Q: What surface does this nanobody cover on its target, a VgrG/Pvc8-family contractile injection system protein from Aeromonas salmonicida?

A: It covers a patch made mostly of beta strands, where aromatic and aliphatic side chains lie alongside polar and charged ones. All the structures and outcomes described here are model predictions, not experimental findings.

Q: Here is the target sequence: MAQSTGLQFTVKVGALADSTFVVASFKLEEGLNRPFNLKLEVASHQPDIDFGAVLDQPCELLVWYNGELQRRVCGVVSEFAQGDSGFRRTRYSLEVKPALWRLSLRQ

And here is the starting binder: QVQLQESGGGLVQAGGSLRLSCAASRSISSFLMINWYRQPPGMQRELVATIIFPLLTIYADSVKGRFTISRDRARNTVYLQMNSLKPEDTGVYYCNAGEEWSGGKPEPQYWGQGTQVTVSS

In silico complex, binder last:
Amino acid sequence: MAQSTGLQFTVKVGALADSTFVVASFKLEEGLNRPFNLKLEVASHQPDIDFGAVLDQPCELLVWYNGELQRRVCGVVSEFAQGDSGFRRTRYSLEVKPALWRLSLRQ
Amino acid sequence: QVQLQESGGGLVQAGGSLRLSCAASRSISSFLMINWYRQPPGMQRELVATIIFPLLTIYADSVKGRFTISRDRARNTVYLQMNSLKPEDTGVYYCNAGEEWSGGKPEPQYWGQGTQVTVSS
């Protein structure tokens, strides 16, 4: 009974393995004079992830409900920062902006 | 101290339509998401639709194509338009708001009191 909403969020960044980042939190905000900015807080078992593997790379936030993919929020990573490292995980922050708008496409 | 007030429930014939409203005491732009849940008689509460502000909408499979969630910033209200209603849509409908996504769930969360929807055959 003490259930989540059935919603899950996953993220893909550039050529990094799908398991690289786990979504800890996010916020989707309207950008200044433009569509959206996606701010992501993520965790990874990999410390010191190469900024070049993340910055300016495609990024997709995937929204799942009960195991079925519902939506993709696609953009390009415009900011990447390494945050606190814990015993087993390092926190990172990403900001993602739209680079191309297509009704049904991903990069 | 967030208050959510649902309205618009009632009795409707199968095939009919209803629009539910969820009015918030705080700007709806201050939340990450607003959700509609329903609790059918004798069953557990289930998610029906989600709007992740400002533009992302998600629907349970059982209501896709029939229900539409939308917002009105001026009235500080989220709507659930329910078309082609079926008896299995009967239940108490709750509005739920989540400020952030943390620990795999919306936190903190706020709930309305619910509004009854009854669909007769």
């Amino acid at each position: 009974m003490a259930q989540s909403t059935g919603l899950q969020f996953t993220v893909k960044v550039g050529a990094l393995a799908d398991s690289t980042f786990v979504v800890a939190s996010f916020k989707l905000e309207e950008g200044l004079n433009r569509p959206f900015n996606l701010k992501l807080e993520v965790a990874s078992h990999q410390p010191d992830i190469d900024f070049g593997a993340v910055l300016d790379q495609p990024c997709e936030l995937l929204v799942w409900y009960n195991g079925e993919l519902q939506r993709r929020v696609c953009g390009v990573v415009s900011e990447f920062a390494q945050g606190d490292s814990g015993f087993r995980r390092t926190r990172y922050s990403l900001e993602v902006k739209p680079a191309l708008w297509r009704l049904s496409l991903r990069q | 101290q967030v208050q959510l007030q649902e309205s618009g429930g009632g009795l409707v014939q199968a095939g009919g339509s209803l629009r539910l409203s969820c009015a918030a005491s705080r700007s709806i732009s201050s939340f990450l998401m607003i959700n509609w849940y329903r609790q059918p008689p004798g069953m557990q509460r289930e998610l029906v639709a989600t709007i992740i502000f400002p533009l992302l909408t998600i629907y349970a499979d059982s209501v896709k194509g029939r229900f539409t969630i939308s917002r009105d910033r001026a009235r500080n209200t989220v709507y659930l338009q329910m078309n082609s209603l079926k008896p299995e849509d009967t239940g108490v409908y709750y509005c739920n708001a989540g400020e952030e996504w943390s620990g795999g769930k919306p936190e903190p969360q706020y709930w309305g009191q619910g509004t009854q929807v009854t669909v007769s055959s």

With each chain numbered sequentially, not by an antibody scheme, what does I58A in the binder's CDR2 do?

A: Predicted affinity decreases, so the starting design remains the incumbent, the best so far. Ile58 rests against the target's Leu7, Val63 and Gln70, whereas alanine only grazes Leu7 and Gln70. A methyl group is probably too short to fill that space.

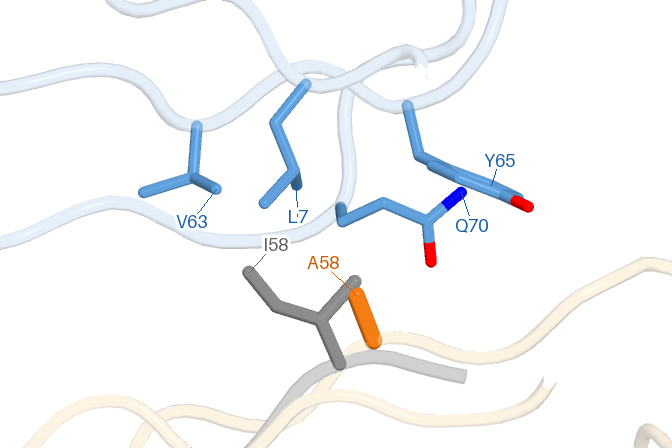
I58A near target Leu7, Val63, Tyr65 and Gln70, with the old side chain gray, the new one orange and target residues blue. Dashes in these pictures mark polar contacts in a single prediction; the text follows the consensus of the predictions, so the two can differ.

Q: What about Y59F, next along CDR2?

A: The modelled interaction is about as strong, and the incumbent stays. Tyr59 brushes target Tyr65 and Gln70, and phenylalanine brushes only Tyr65, so the hydroxyl seems to matter little. Binder Pro106 also leaves target Thr5 without evident cost.

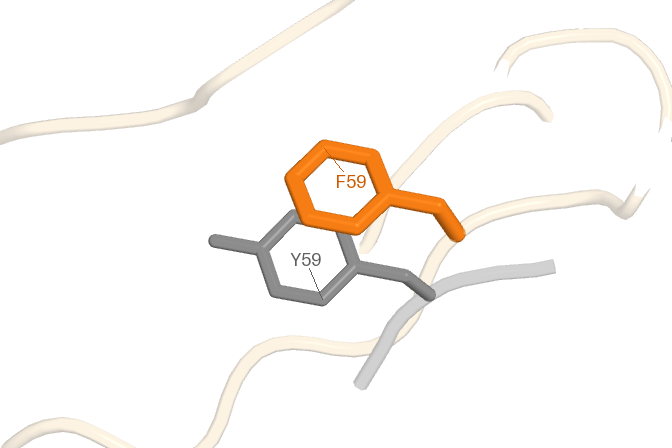
Y59F, with no target residue near enough to draw.

Q: How does F53R, which puts a positive charge in CDR2, fare?

A: Predicted affinity holds level, and the substitution is not kept. Phe53 lightly touches target Leu28, and arginine adds only a glancing contact with Glu30. Binder Trp101 and Gly103 gain backbone hydrogen bonds to target Phe26 and Ala24, perhaps offset by contacts lost at binder Leu47, Pro54 and Ile58.

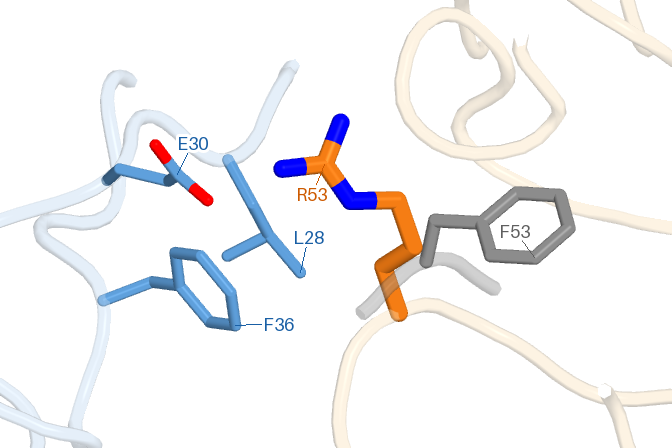
F53R beside target Leu28, Glu30 and Phe36.

Q: And L32G, in CDR1?

A: This candidate is predicted to bind far more weakly and is dropped. Leu32 lies against the ring of target Phe26. Glycine removes that hydrophobic side chain and may loosen the loop, but the candidate cannot be placed reliably on the target, so its contacts are unknown.

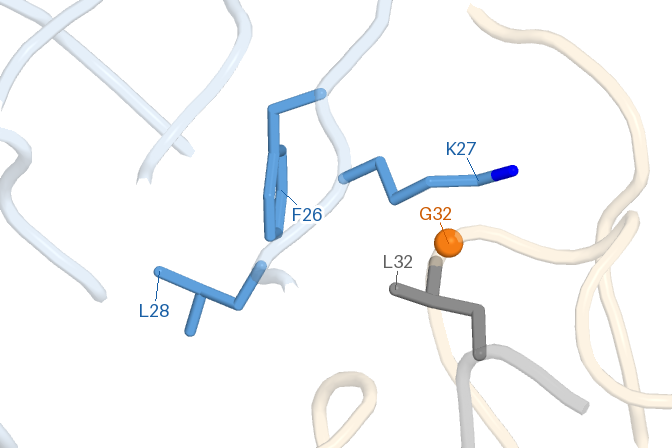
L32G beside target Phe26, Lys27 and Leu28.

Q: What does L55Y do in CDR2?

A: It ties by the score, so leucine stays. Neither side chain holds a consistent contact with the target in this pose, which may explain the indifference. A backbone hydrogen bond from binder Leu47 to target Tyr65 disappears with little effect.

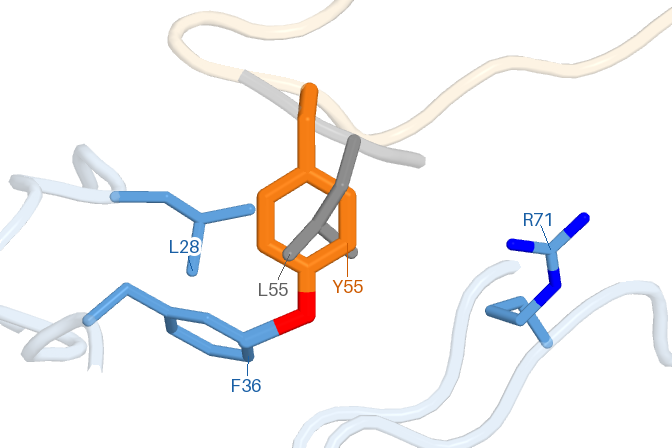
L55Y with target Leu28, Phe36 and Arg71.

Q: What happens with S102N, in CDR3?

A: It is expected neither to help nor to hurt, and is not carried forward. Serine skims target Ala24, while the longer asparagine settles against Ser25. That small polar contact apparently adds little.

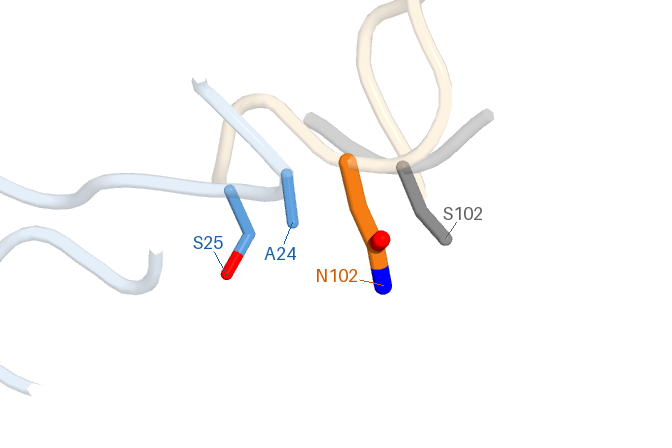
S102N beside target Ala24 and Ser25.

Q: Back in CDR2, how does I58Q compare?

A: Predicted affinity is essentially unchanged, and the incumbent stands. Glutamine trades isoleucine's contacts for target Tyr65 as the pose shifts. Binder Ser29 and Leu55 gain hydrogen bonds to target Glu30 and Arg71, while binder Leu47 loses its hold on Tyr65. Given the alanine result, reach may matter more here than a purely hydrophobic side chain.

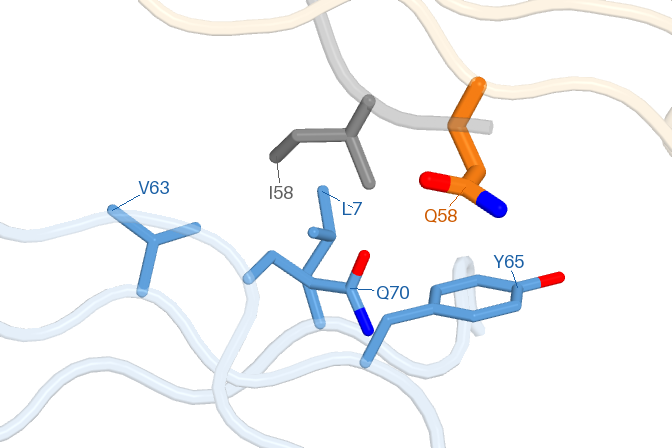
I58Q among target Leu7, Val63, Tyr65 and Gln70.

Q: And F53Y, adding a hydroxyl to that CDR2 ring?

A: The candidate is predicted to bind about as tightly, so phenylalanine stays. Like arginine, tyrosine only grazes target Leu28 and Glu30. Binder Leu55 and Leu56 pick up target Val73 and Val63 while binder Leu47, Pro54 and Ile58 give up contacts, seemingly an even exchange.

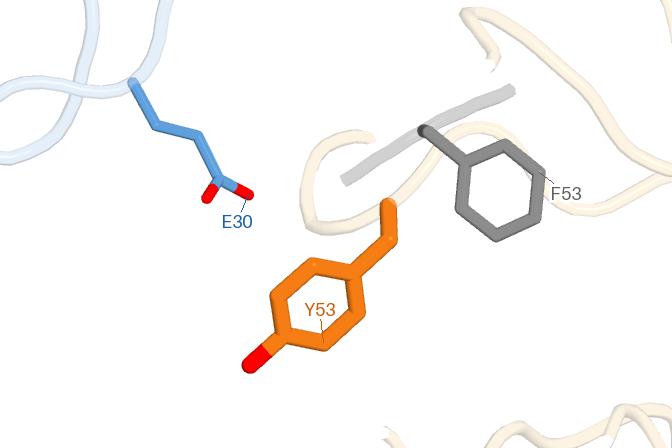
F53Y near target Glu30.

Q: What comes of P54Y, also in CDR2?

A: The modelled interaction gets stronger, making this the new incumbent. Proline sits against target Leu28 and Glu30, yet tyrosine only brushes Glu30 and Phe36. The gain may be indirect: the pose shifts, and binder Phe53 nestles against target Phe26, Leu28 and Leu61, although binder Leu47 and Ile58 each lose a contact. Removing proline's backbone constraint plausibly lets the loop fit this hydrophobic patch.

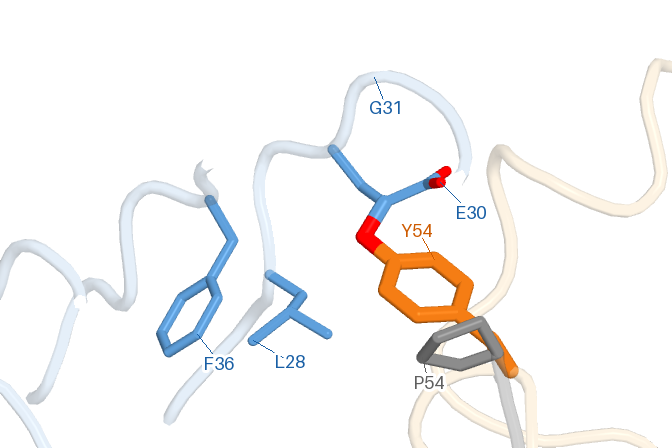
P54Y, with the old binder laid onto the new pose, near target Leu28, Glu30, Gly31 and Phe36.

Q: What if that position changes again, with Y54H?

A: Predicted affinity increases, and histidine is carried forward. It lies snugly against target Leu28 and Phe36, where tyrosine makes only light contacts. The smaller ring probably fits this spot more closely while still offering a flat face.

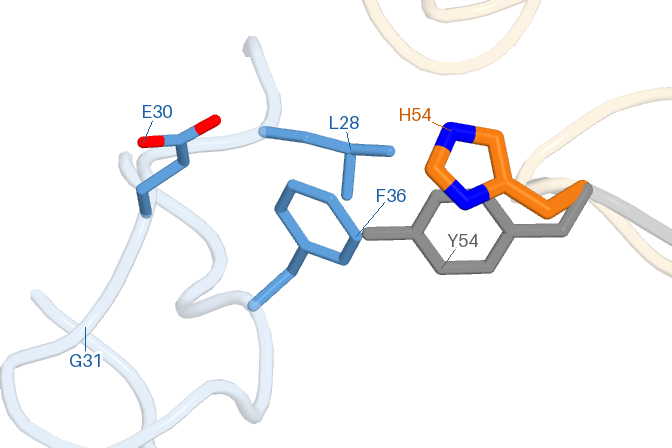
Y54H near target Leu28, Glu30, Gly31 and Phe36.

Q: How does K105R in CDR3 do?

A: It is level with the incumbent by the score and is left out. Neither positively charged side chain engages the target steadily. Elsewhere, binder Leu56 parts from target Val63 at no apparent cost.

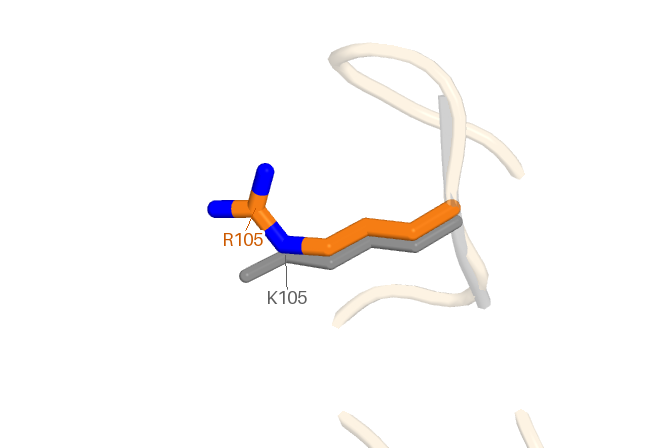
K105R, with no target residue close enough to show.

Q: And L56A, in CDR2?

A: This candidate is predicted to bind more tightly and becomes the incumbent. Leucine contacts target Val63 and Arg71, and alanine keeps only Arg71. However, binder His54 now presses against target Glu30 and hydrogen bonds to it, and binder Leu47 gains packing with target Tyr65. Binder Phe53 meanwhile loses its close fit with target Phe26, Leu28 and Leu61. Trimming the side chain may let the loop settle in a way that suits the histidine.

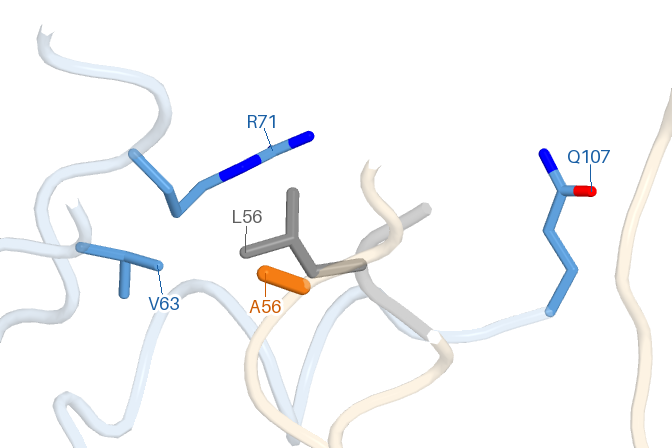
L56A with target Val63, Arg71 and Gln107.

Q: What does F53L do in that loop?

A: Predicted affinity decreases sharply, so Phe53 stays. Leucine actually sits closer against target Leu28, which phenylalanine now merely skims. But binder His54 loses packing with target Glu30, and binder Leu55 exchanges target Phe36 for Leu28. The branched side chain may disturb its neighbours, though the contacts do not fully explain so large a drop. The neutral arginine and tyrosine results come from the starting loop and may not transfer.

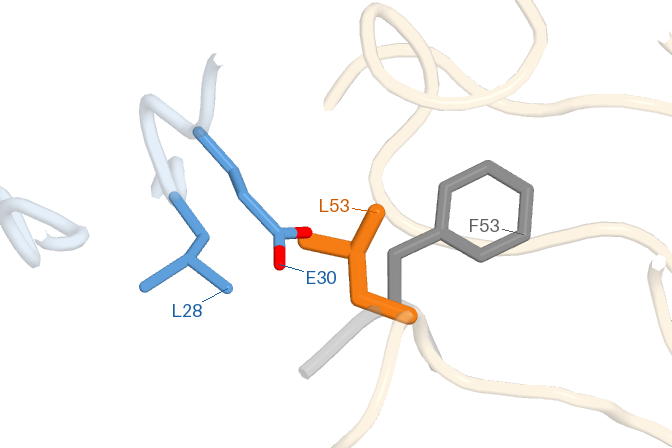
F53L beside target Leu28 and Glu30.

Q: How does L55Y fare in the current CDR2?

A: The modelled interaction hardly changes in strength, and leucine is retained. By now Leu55 lies among target Phe36, Leu38 and Val73. Tyrosine instead meets the target's own Trp101 in a shifted pose. Binder Phe53 gains target Phe26, Leu61 and Val73, which may compensate for a lost salt bridge between binder Arg73 and target Glu30.

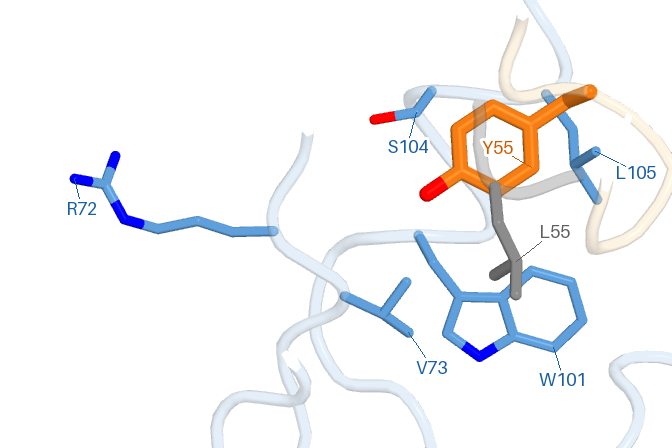
L55Y, with the old binder laid onto the new pose, near target Arg72, Val73, Trp101, Ser104 and Leu105.

Q: What about H54N, next door?

A: It is expected to hurt, and histidine stays. His54 hydrogen bonds to target Glu30 and rests against both it and Phe36, whereas asparagine makes no lasting contact. Binder Leu47 also comes away from target Tyr65. Asparagine can form hydrogen bonds too, so histidine's reach and ring surface probably matter.

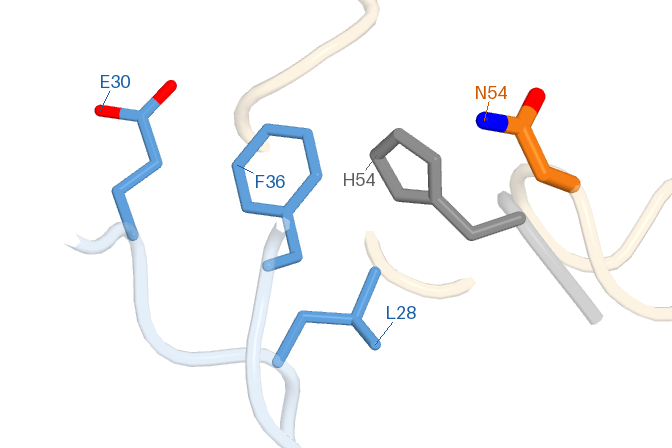
H54N near target Leu28, Glu30 and Phe36.

Q: And W101M, in the binder's CDR3?

A: The modelled interaction gets much weaker, and the incumbent stands. Tryptophan covers target Leu7, Phe9 and Phe26, and its backbone hydrogen bonds to that of Phe26. Methionine keeps Phe9 and Phe26 but trades Leu7 for Val23 and Ala24, with the backbone bond moving to Ala24. The pose shifts, and binder His54 and Leu55 both lose target Phe36. The broad, rigid indole probably anchors the binder as a flexible chain cannot.

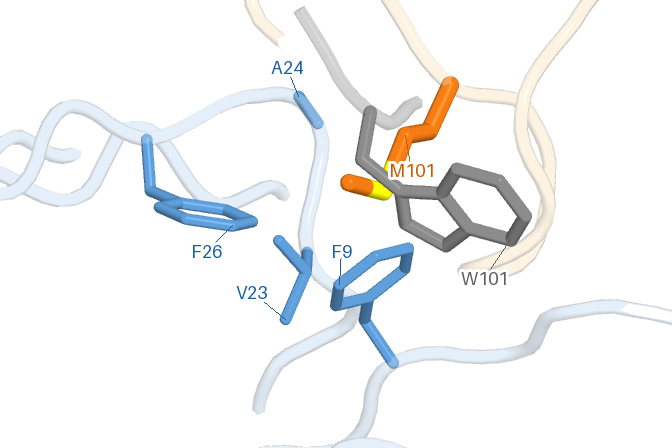
W101M, with the old binder laid onto the new pose, near target Phe9, Val23, Ala24 and Phe26.

Q: What does K105R in CDR3 do on this incumbent?

A: Predicted affinity stays about the same, so lysine remains. As before, neither residue has a stable partner on the target, and the swap preserves the charge.

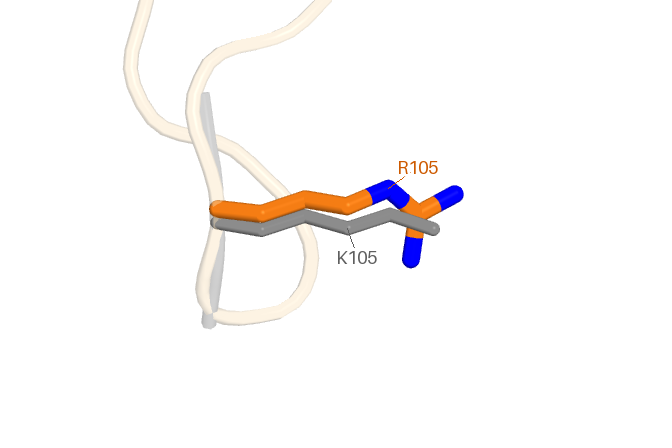
K105R, with no target residue within drawing range.

Q: Which design comes out best overall?

A: The one carrying P54H, reached by way of tyrosine, and L56A. It is far superior to the start by the score, and its interface is predicted with confidence.

Its sequence is: QVQLQESGGGLVQAGGSLRLSCAASRSISSFLMINWYRQPPGMQRELVATIIFHLATIYADSVKGRFTISRDRARNTVYLQMNSLKPEDTGVYYCNAGEEWSGGKPEPQYWGQGTQVTVSS

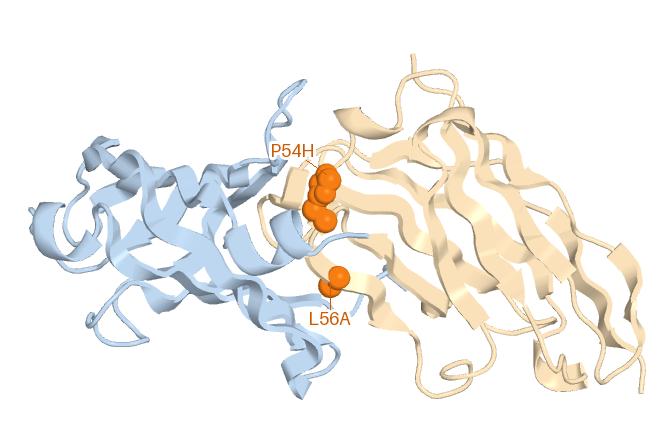
The whole final complex, with the target pale blue, the binder pale orange and the side chains changed by P54H and L56A as orange spheres.

Q: So what does this target want from a binder?

A: The predictions favor hydrophobic cover for its strands: a broad aromatic, binder Trp101, over target Leu7, Phe9 and Phe26, and an aliphatic, binder Leu32, against target Phe26 and Leu28. The modelled interface also has backbone bonds from CDR3 to target Ala24 and Phe26, and a salt bridge from framework Arg73 to target Glu30, though no candidate isolates their worth.

In CDR2, they favor histidine at 54, whose compact polar ring meets both target Glu30 and Phe36, together with a small residue at 56 and phenylalanine retained at 53. Position 58 appears to need the reach of isoleucine or glutamine. Leu55 fits among target Phe36, Leu38 and Val73, although tyrosine is tolerated there.

They argue against stripping the side chain at 32, cutting 58 down to alanine, or replacing the rings at 53, 54 and 101 with leucine, asparagine and methionine respectively. Conservative substitutions at 59, 102 and 105, where the starting side chains have little or no contact with the target, are expected to make little difference.